# Antibody Fv replacements against a staphylococcal 4-fold beta flower domain-containing protein

The target is a 4-fold beta flower domain-containing protein from Staphylococcus: MNFYDRNGNATAYTEDNTHVYLFNGKAVVYFQCNKVYGFNGSHLGWFENGCIRDLKGKCVMFSSKASGGPIKPIKNKAPGKNIKEDMPIKKNRKQVKIKNIYHIAWSRLSGIDFLLQGV

The starting Fv, numbered sequentially along each chain: VH: EVQLVQSGAEVKKPGSSVKVSCKASGGSFRNFVHSWVRQAPGQGLEWMGGIIPILDIVNYAQKFQGRVTITADESTSTAYMELSSLRSEDTAVYYCARQGFRDETDTGLIDSWGQGTLVTVSS VL: NFMLTQPHSVSESPGKTVTISCTRSSGSIGDDYVYWYQQRPGSAPTTVIYRDDKRPSGVPDRFSGSIDSSSNSASLTISGLKTEDEADYYCQSAGNGYLSLVFGGGTKLTVL

Predicted structure:
């Protein structure tokens, strides 16, 4: 499952619906239920209805299974997947933030900028 | 507070290459975006590319694709920009810039600039 | 990528108010934060406005930023102009590609 940004570029992917990788093979976030965590333990947002959403409920990235939220662009061809690197050690999860209502707008965060918060 | 200190001015001939360094001190390096911005004499600021060392991600402006190489050395907290096939139009001041600590809504912020490196390309 | 268009130059007398526009060519001005930089000759740029309308510590409150969605533009407003405000001013936003930055063409402010 690929995650595409608001410009239709494939930014990251998951193969186990739990761990999310960049196409260069680096693990960047993981899911705990519908919560998105960085490996630094920060709660970054939500994964629901095929969309990764920021803490304000705005869509950051979408998958082919996405429903609701902003109008999606045409998906560009995804890059090849490099060999996965060793997964970082998961730091203790920080407190879950209050879930906002689903927003129909795109996040101001790019997909990369969202993922950078977790490192 | 992070300080960015760049290598000294260089004079180059057309067709050669230049490699400018940018050493970060007093702050974090690997988890920030390190960008390169140039300014030709009397002209505006122009983004060339950037790197995030911790993610091993680099991106270049299309204008410089194929001529620019941006790298980082985490052990010395130093970013590098190499521009090849130099032309007289590449005469400019080259700045490194660190994009700031990002919160959930803060993108594109530059929190520190290097002092600039003048590269003169003359025949 | 989109373009940010600024006037090439503006001038005004000390004590007066000047507004420098920054118009976005495609997409919405509200899609990305706008940042403003002041650059004096021979010096690196310094931030005067971040996140559309916020001032860093040490920047006088006579500097203000605003967004106008109807004209798809941002503005830097400098009131109570001083001779030391004479500089080049650039707007900037995140670009369409990751890590990318888009700068406006720059505006030379002359205080006469």

All structures and binding effects here are computed, and would need experiments to confirm them.

## Light L99Y

Here's the takeaway for light L99Y: predicted binding deteriorates sharply. The CDR-L3 leucine only grazes target I112, and the tyrosine mutant has no reliable bound pose. That faint contact doesn't explain so large a loss. The starting design remains the incumbent.

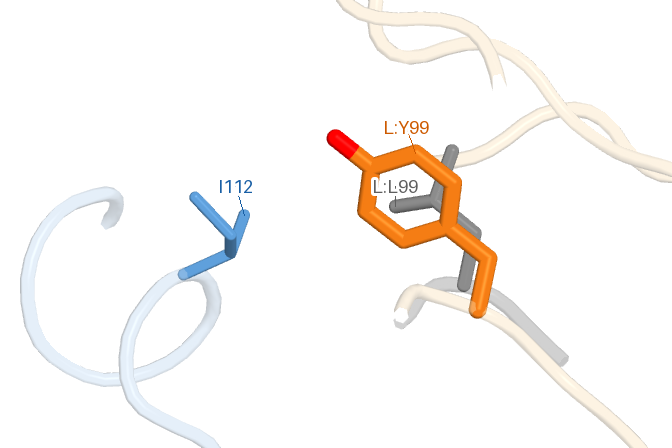
Light L99Y beside target I112, with the old side chain in gray, the new one in orange and the target in blue. Each close-up shows one of several predicted models, with close polar atoms joined by dashes; the text goes by what most predictions agree on, which may be fewer bonds.

## Heavy L55V

The verdict on heavy L55V is greatly reduced predicted binding. This CDR-H2 leucine packs against target L22 and L116 while its backbone hydrogen-bonds to target N24. The mutant can't be placed with confidence and is dropped. Valine is also hydrophobic, so the position probably depends on leucine's reach and shape.

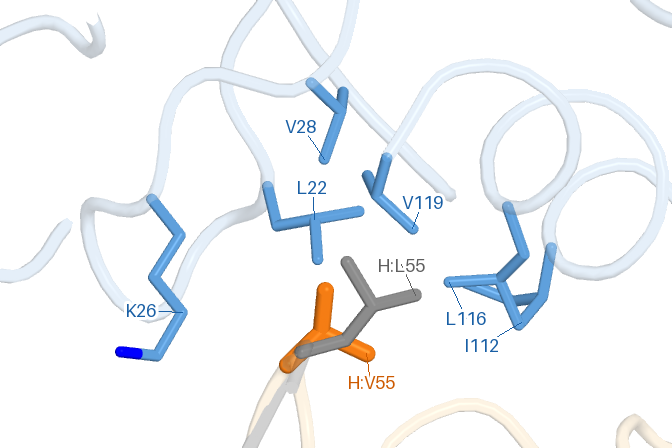
Heavy L55V among target L22, V28, L116 and V119.

## Heavy E104Y

Here heavy E104Y raises predicted binding. The CDR-H3 glutamate rests against target L55 and makes a backbone hydrogen bond to target Q117. Tyrosine keeps that bond and lies against target K56, L109 and Q117, plausibly because a ring offers more packing surface. Heavy N31 and heavy L55 also pick up contact with target V119. This mutant becomes the incumbent.

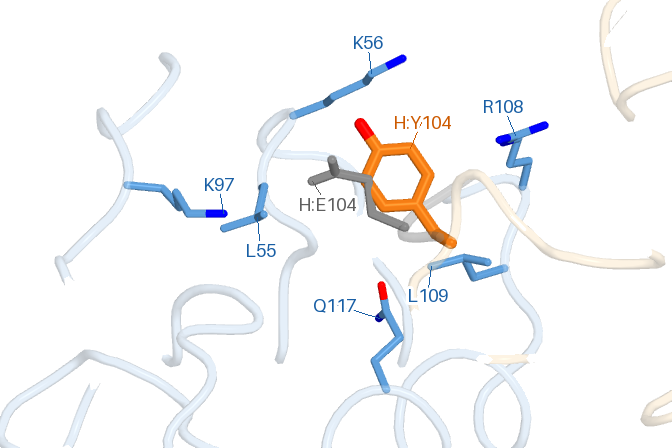
Heavy E104Y with target L55, K56, L109 and Q117.

## Heavy N31S/D103T

The takeaway for heavy N31S/D103T is that modelled binding deteriorates badly. Heavy N31 in CDR-H1 leans on target V119, and heavy D103 in CDR-H3 just brushes target Q117. No dependable pose emerges for the mutant, and neither replacement can be blamed separately. Both are discarded.

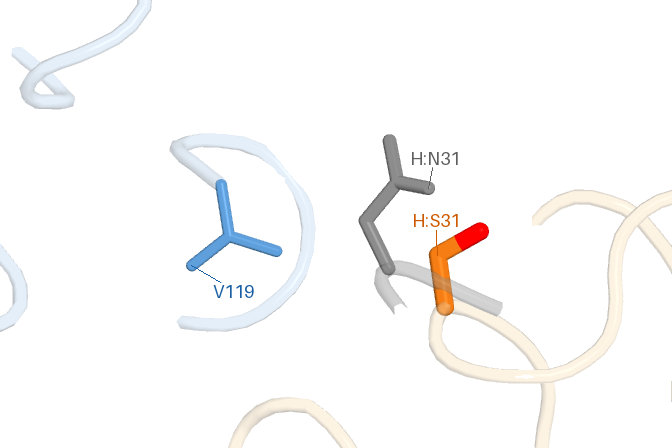
Heavy N31S next to target V119.

## Heavy V33W/R102Q

The verdict on heavy V33W/R102Q is reduced predicted binding. Heavy V33 in CDR-H1 skims target L116, yet the larger tryptophan finds no lasting contact. Heavy R102 in CDR-H3 forms a salt bridge with target D113 in the starting design but is already disengaged in the incumbent, and glutamine stays disengaged.

Elsewhere, heavy N31 and L55 leave target V119, and heavy Y104 loses its backbone bond to target Q117, although heavy D56 regains one to target N24. The harm may therefore be indirect. The incumbent stays.

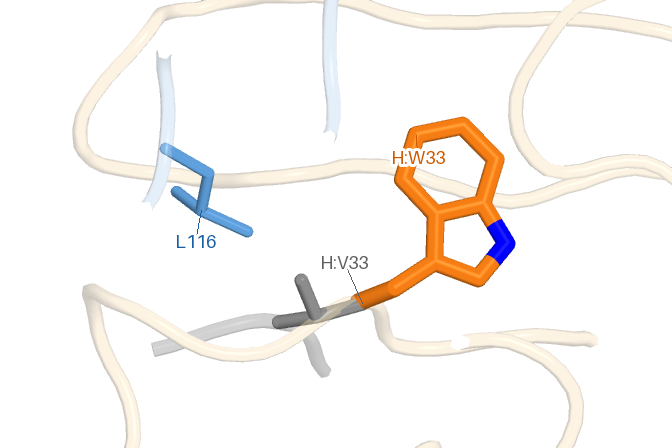
Heavy V33W near target L116.

## Heavy D103H

Here heavy D103H keeps predicted binding about steady. The aspartate's marginal contact with target Q117 gives way to a histidine with no consistent partner. Heavy D56 gains a backbone hydrogen bond to target N24, and heavy T107 bonds to target S110 and D113, but heavy N31 and L55 lose target V119. These changes may cancel out, and the replacement isn't kept.

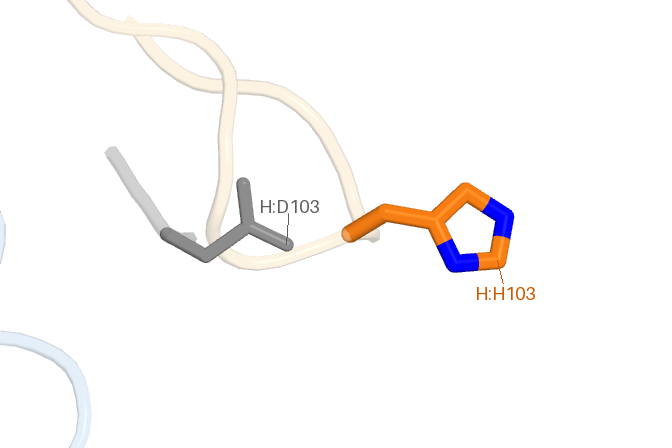
Heavy D103H with the old binder overlaid on the new pose, and no target residue near enough to draw.

## Heavy L55Y/Y104W

Here's the takeaway for heavy L55Y/Y104W: computed binding deteriorates severely. In the incumbent, heavy L55 nestles against target L22, L116 and V119, while heavy Y104 covers target K56, L109 and Q117. Enlarging both leaves no trustworthy pose. Crowding is a reasonable guess, though this pair alone can't show where. The incumbent stands.

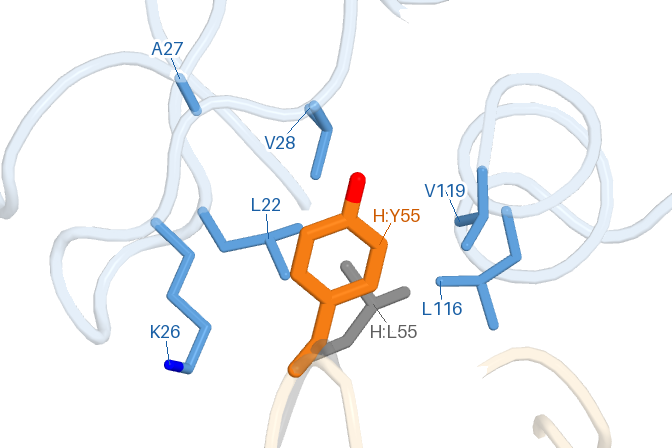
Heavy L55Y among target L22, K26, V28, L116 and V119.

## Heavy Y104V/light D31N

The verdict on heavy Y104V/light D31N is greatly improved predicted binding. The pose shifts, and valine keeps none of the tyrosine's steady contacts with target K56, L109 and Q117. In CDR-L1, the backbone hydrogen bond from light position 31 moves from target R108 to R6.

Heavy D56 recovers its backbone bond to target N24, but much else looks unfavorable. Heavy N31 and L55 lose target V119, heavy F101 loses target L116, and heavy D56 and D106 approach the like charges of target E85 and D113, respectively. The contacts don't account for the gain, and neither replacement can take sole credit. Both carry forward in the new incumbent.

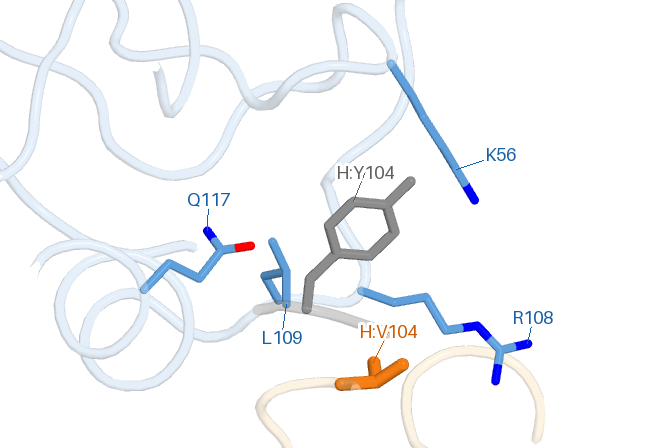
Heavy Y104V with target K56, R108, L109 and Q117.

## Heavy I54Q/I57M

Here heavy I54Q/I57M lowers predicted binding steeply. These CDR-H2 isoleucines flank heavy L55, with heavy I54 against target V119 and heavy I57 against target L22. The mutant yields no convincing pose and is set aside. A polar glutamine and a flexible methionine may suit this nonpolar surface less well, but their effects can't be separated.

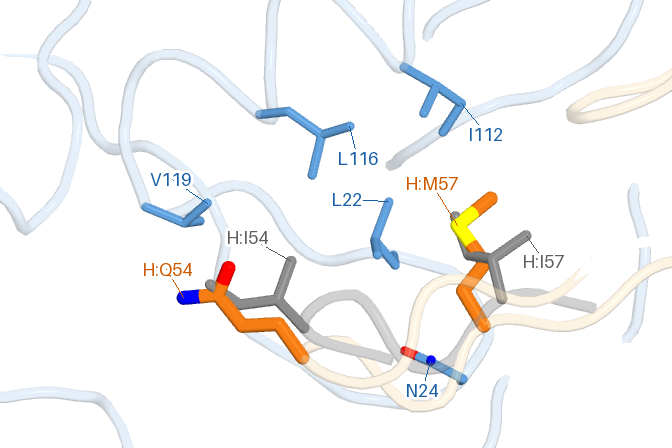
Heavy I54Q/I57M with target L22, N24, I112, L116 and V119.

## Heavy L55Y

The takeaway for heavy L55Y alone is that binding is expected to deteriorate drastically. Leucine spans target L22 and L116, with its backbone bonded to target N24, whereas the tyrosine mutant can't be reliably positioned. Since smaller valine and larger tyrosine both fare badly, a close steric fit seems likely. Leucine stays.

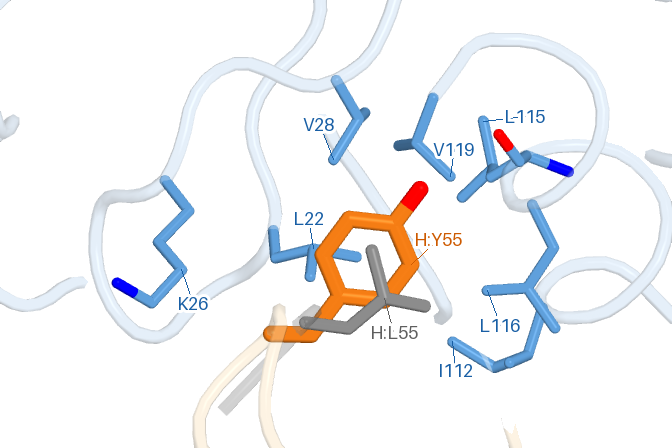
Heavy L55Y surrounded by target L22, V28, I112, L115 and L116.

## Heavy N31K

The verdict on heavy N31K is improved predicted binding. In the incumbent, this CDR-H1 asparagine only grazes target L116. Lysine packs against target V119 and hydrogen-bonds to its backbone. Its length probably helps, supplying both a nonpolar stretch to lie on the valine and an amine to donate the bond. This mutant takes over as the incumbent.

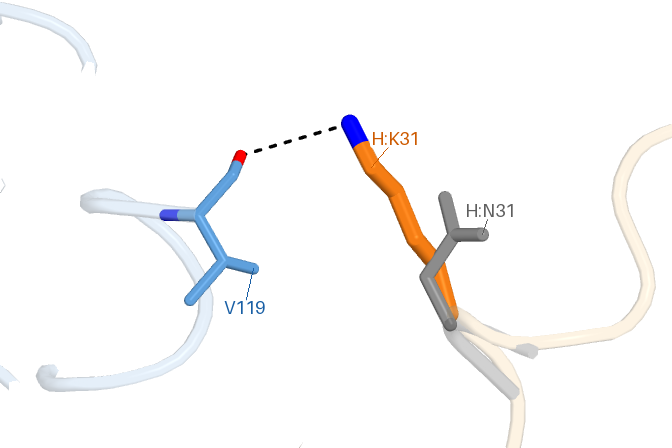
Heavy N31K beside target V119.

## Light N96L

Here light N96L keeps modelled binding roughly steady. Either residue at this CDR-L3 position rests on target N7 and makes backbone hydrogen bonds to target N7 and N9. Main-chain bonds don't need the asparagine's amide, which probably explains the tolerance. The incumbent is retained.

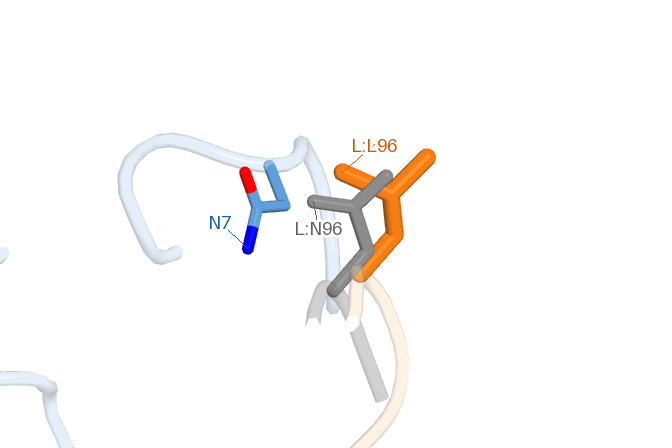
Light N96L next to target N7.

## Light G30V/N96I

Here's the takeaway for light G30V/N96I: predicted binding holds about steady. Valine in CDR-L1 preserves the glycine's backbone hydrogen bond to target R108. Isoleucine preserves the asparagine's backbone bonds to target N7 and N9, along with the packing on N7. Both positions appear to work mainly through the backbone, and neither replacement is adopted.

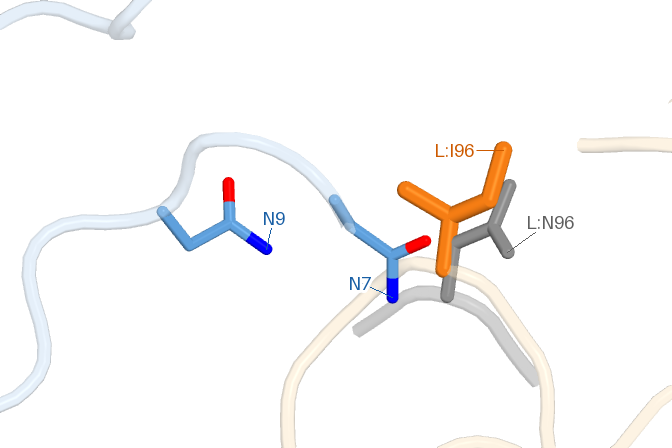
Light N96I with target N7 and N9.

## Light Y33E

The verdict on light Y33E is much reduced predicted binding. The CDR-L1 tyrosine lies against target R108, and glutamate keeps that contact while adding a salt bridge. However, target R108 loses its salt bridge with light D52 and its hydrogen bond with the light G30 backbone, and heavy T105 comes off target Q117. The new acid seems to compete for an arginine that already has good partners. Tyrosine stays.

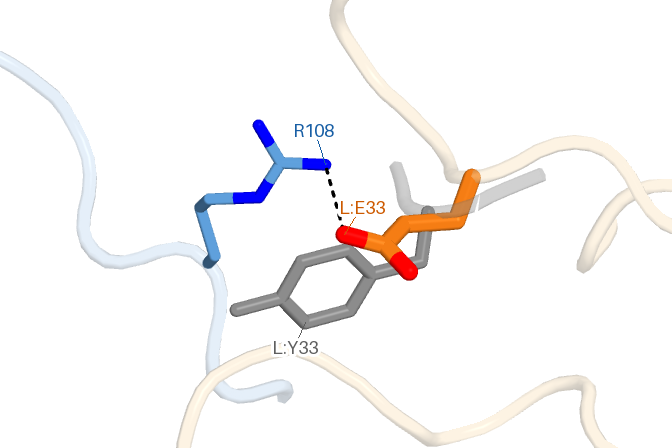
Light Y33E against target R108.

## Heavy T105A

Here heavy T105A leaves computed binding essentially steady. The CDR-H3 threonine touches target Q117, while alanine touches D113, a turn away on the same target helix. Trading one small contact for another apparently costs little. The incumbent is unchanged.

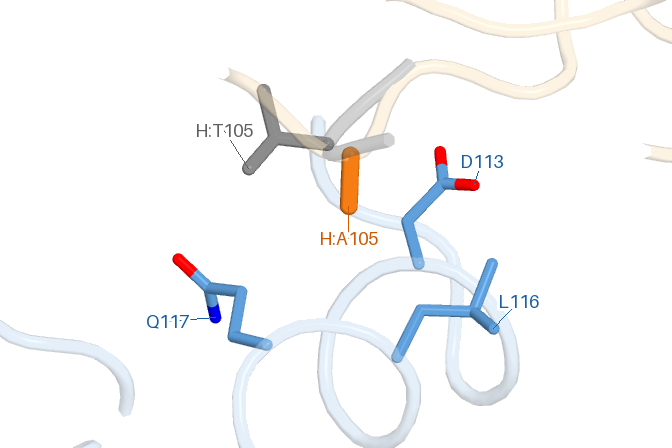
Heavy T105A near target D113, L116 and Q117.

## Light L99Y on the current incumbent

The takeaway for light L99Y this time is that predicted binding holds roughly steady. Leucine and tyrosine both just brush target I112, though neighboring light Y98 loses a hydrogen bond to target T11. The same replacement fares far worse in the starting design, so its effect seems to depend on the surrounding sequence or pose. It isn't carried forward.

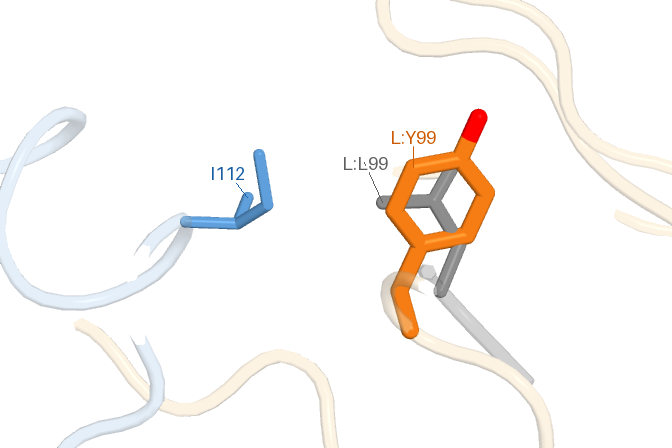
Light L99Y alongside target I112.

## Heavy T105Y/light D32S

The verdict on heavy T105Y/light D32S is essentially unchanged predicted binding. Tyrosine keeps the threonine's contact with target Q117 and extends to L116. In CDR-L1, serine gives up the aspartate's salt bridge to target R6 and only skims target R108, while light N31 gains packing and a hydrogen bond with R6. These gains may offset the lost charge pair. The incumbent remains.

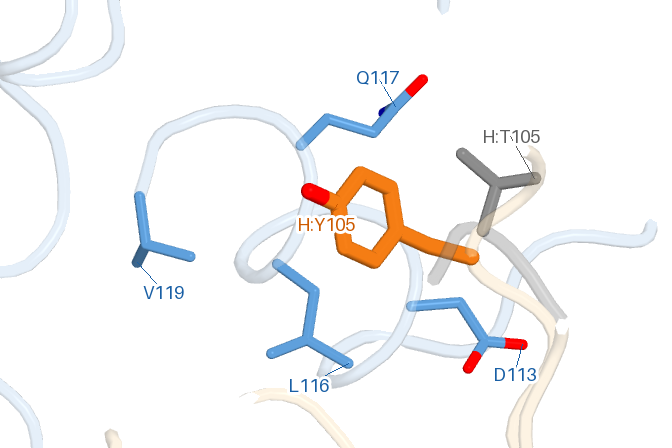
Heavy T105Y with target D113, L116, Q117 and V119.

## Heavy N31K/E104V with light D31N

The best design overall carries heavy N31K/E104V and light D31N, and is predicted to bind far better than the start, with a confidently modelled interface.

Its sequence: VH: EVQLVQSGAEVKKPGSSVKVSCKASGGSFRKFVHSWVRQAPGQGLEWMGGIIPILDIVNYAQKFQGRVTITADESTSTAYMELSSLRSEDTAVYYCARQGFRDVTDTGLIDSWGQGTLVTVSS VL: NFMLTQPHSVSESPGKTVTISCTRSSGSIGNDYVYWYQQRPGSAPTTVIYRDDKRPSGVPDRFSGSIDSSSNSASLTISGLKTEDEADYYCQSAGNGYLSLVFGGGTKLTVL

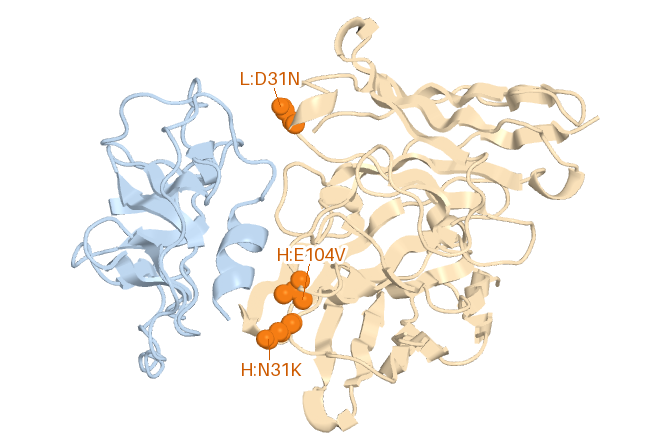
The whole final complex, with the target in pale blue, the binder in pale orange and side chains that differ from the start as orange spheres.

## What this target wants from a binder

The predictions favor an aliphatic CDR-H2, with heavy I52, I54, L55 and I57 covering target L22, L116 and V119. Leucine is preferred at heavy 55, and lysine at heavy 31 extends the grip on target V119. In CDR-H3, heavy T107 hydrogen-bonds to target D113, while heavy 105 accepts different sizes. Tyrosine beats glutamate at heavy 104, but the best result comes from valine there together with asparagine at light 31.

On the light chain, the favored arrangement holds target R108 with aromatic Y33, acidic D52 and the G30 backbone. Light N31 and D32 engage target R6, although that salt bridge appears expendable when other contacts grow. Light Y98 packs and hydrogen-bonds along target N9 to T11, and light 30 and 96 tolerate the aliphatic side chains tried.

The predictions argue against valine or tyrosine at heavy 55, against the heavy pairs I54Q/I57M, N31S/D103T and V33W/R102Q, and against an acid at light 33, where a new salt bridge comes at the expense of the existing network around target R108.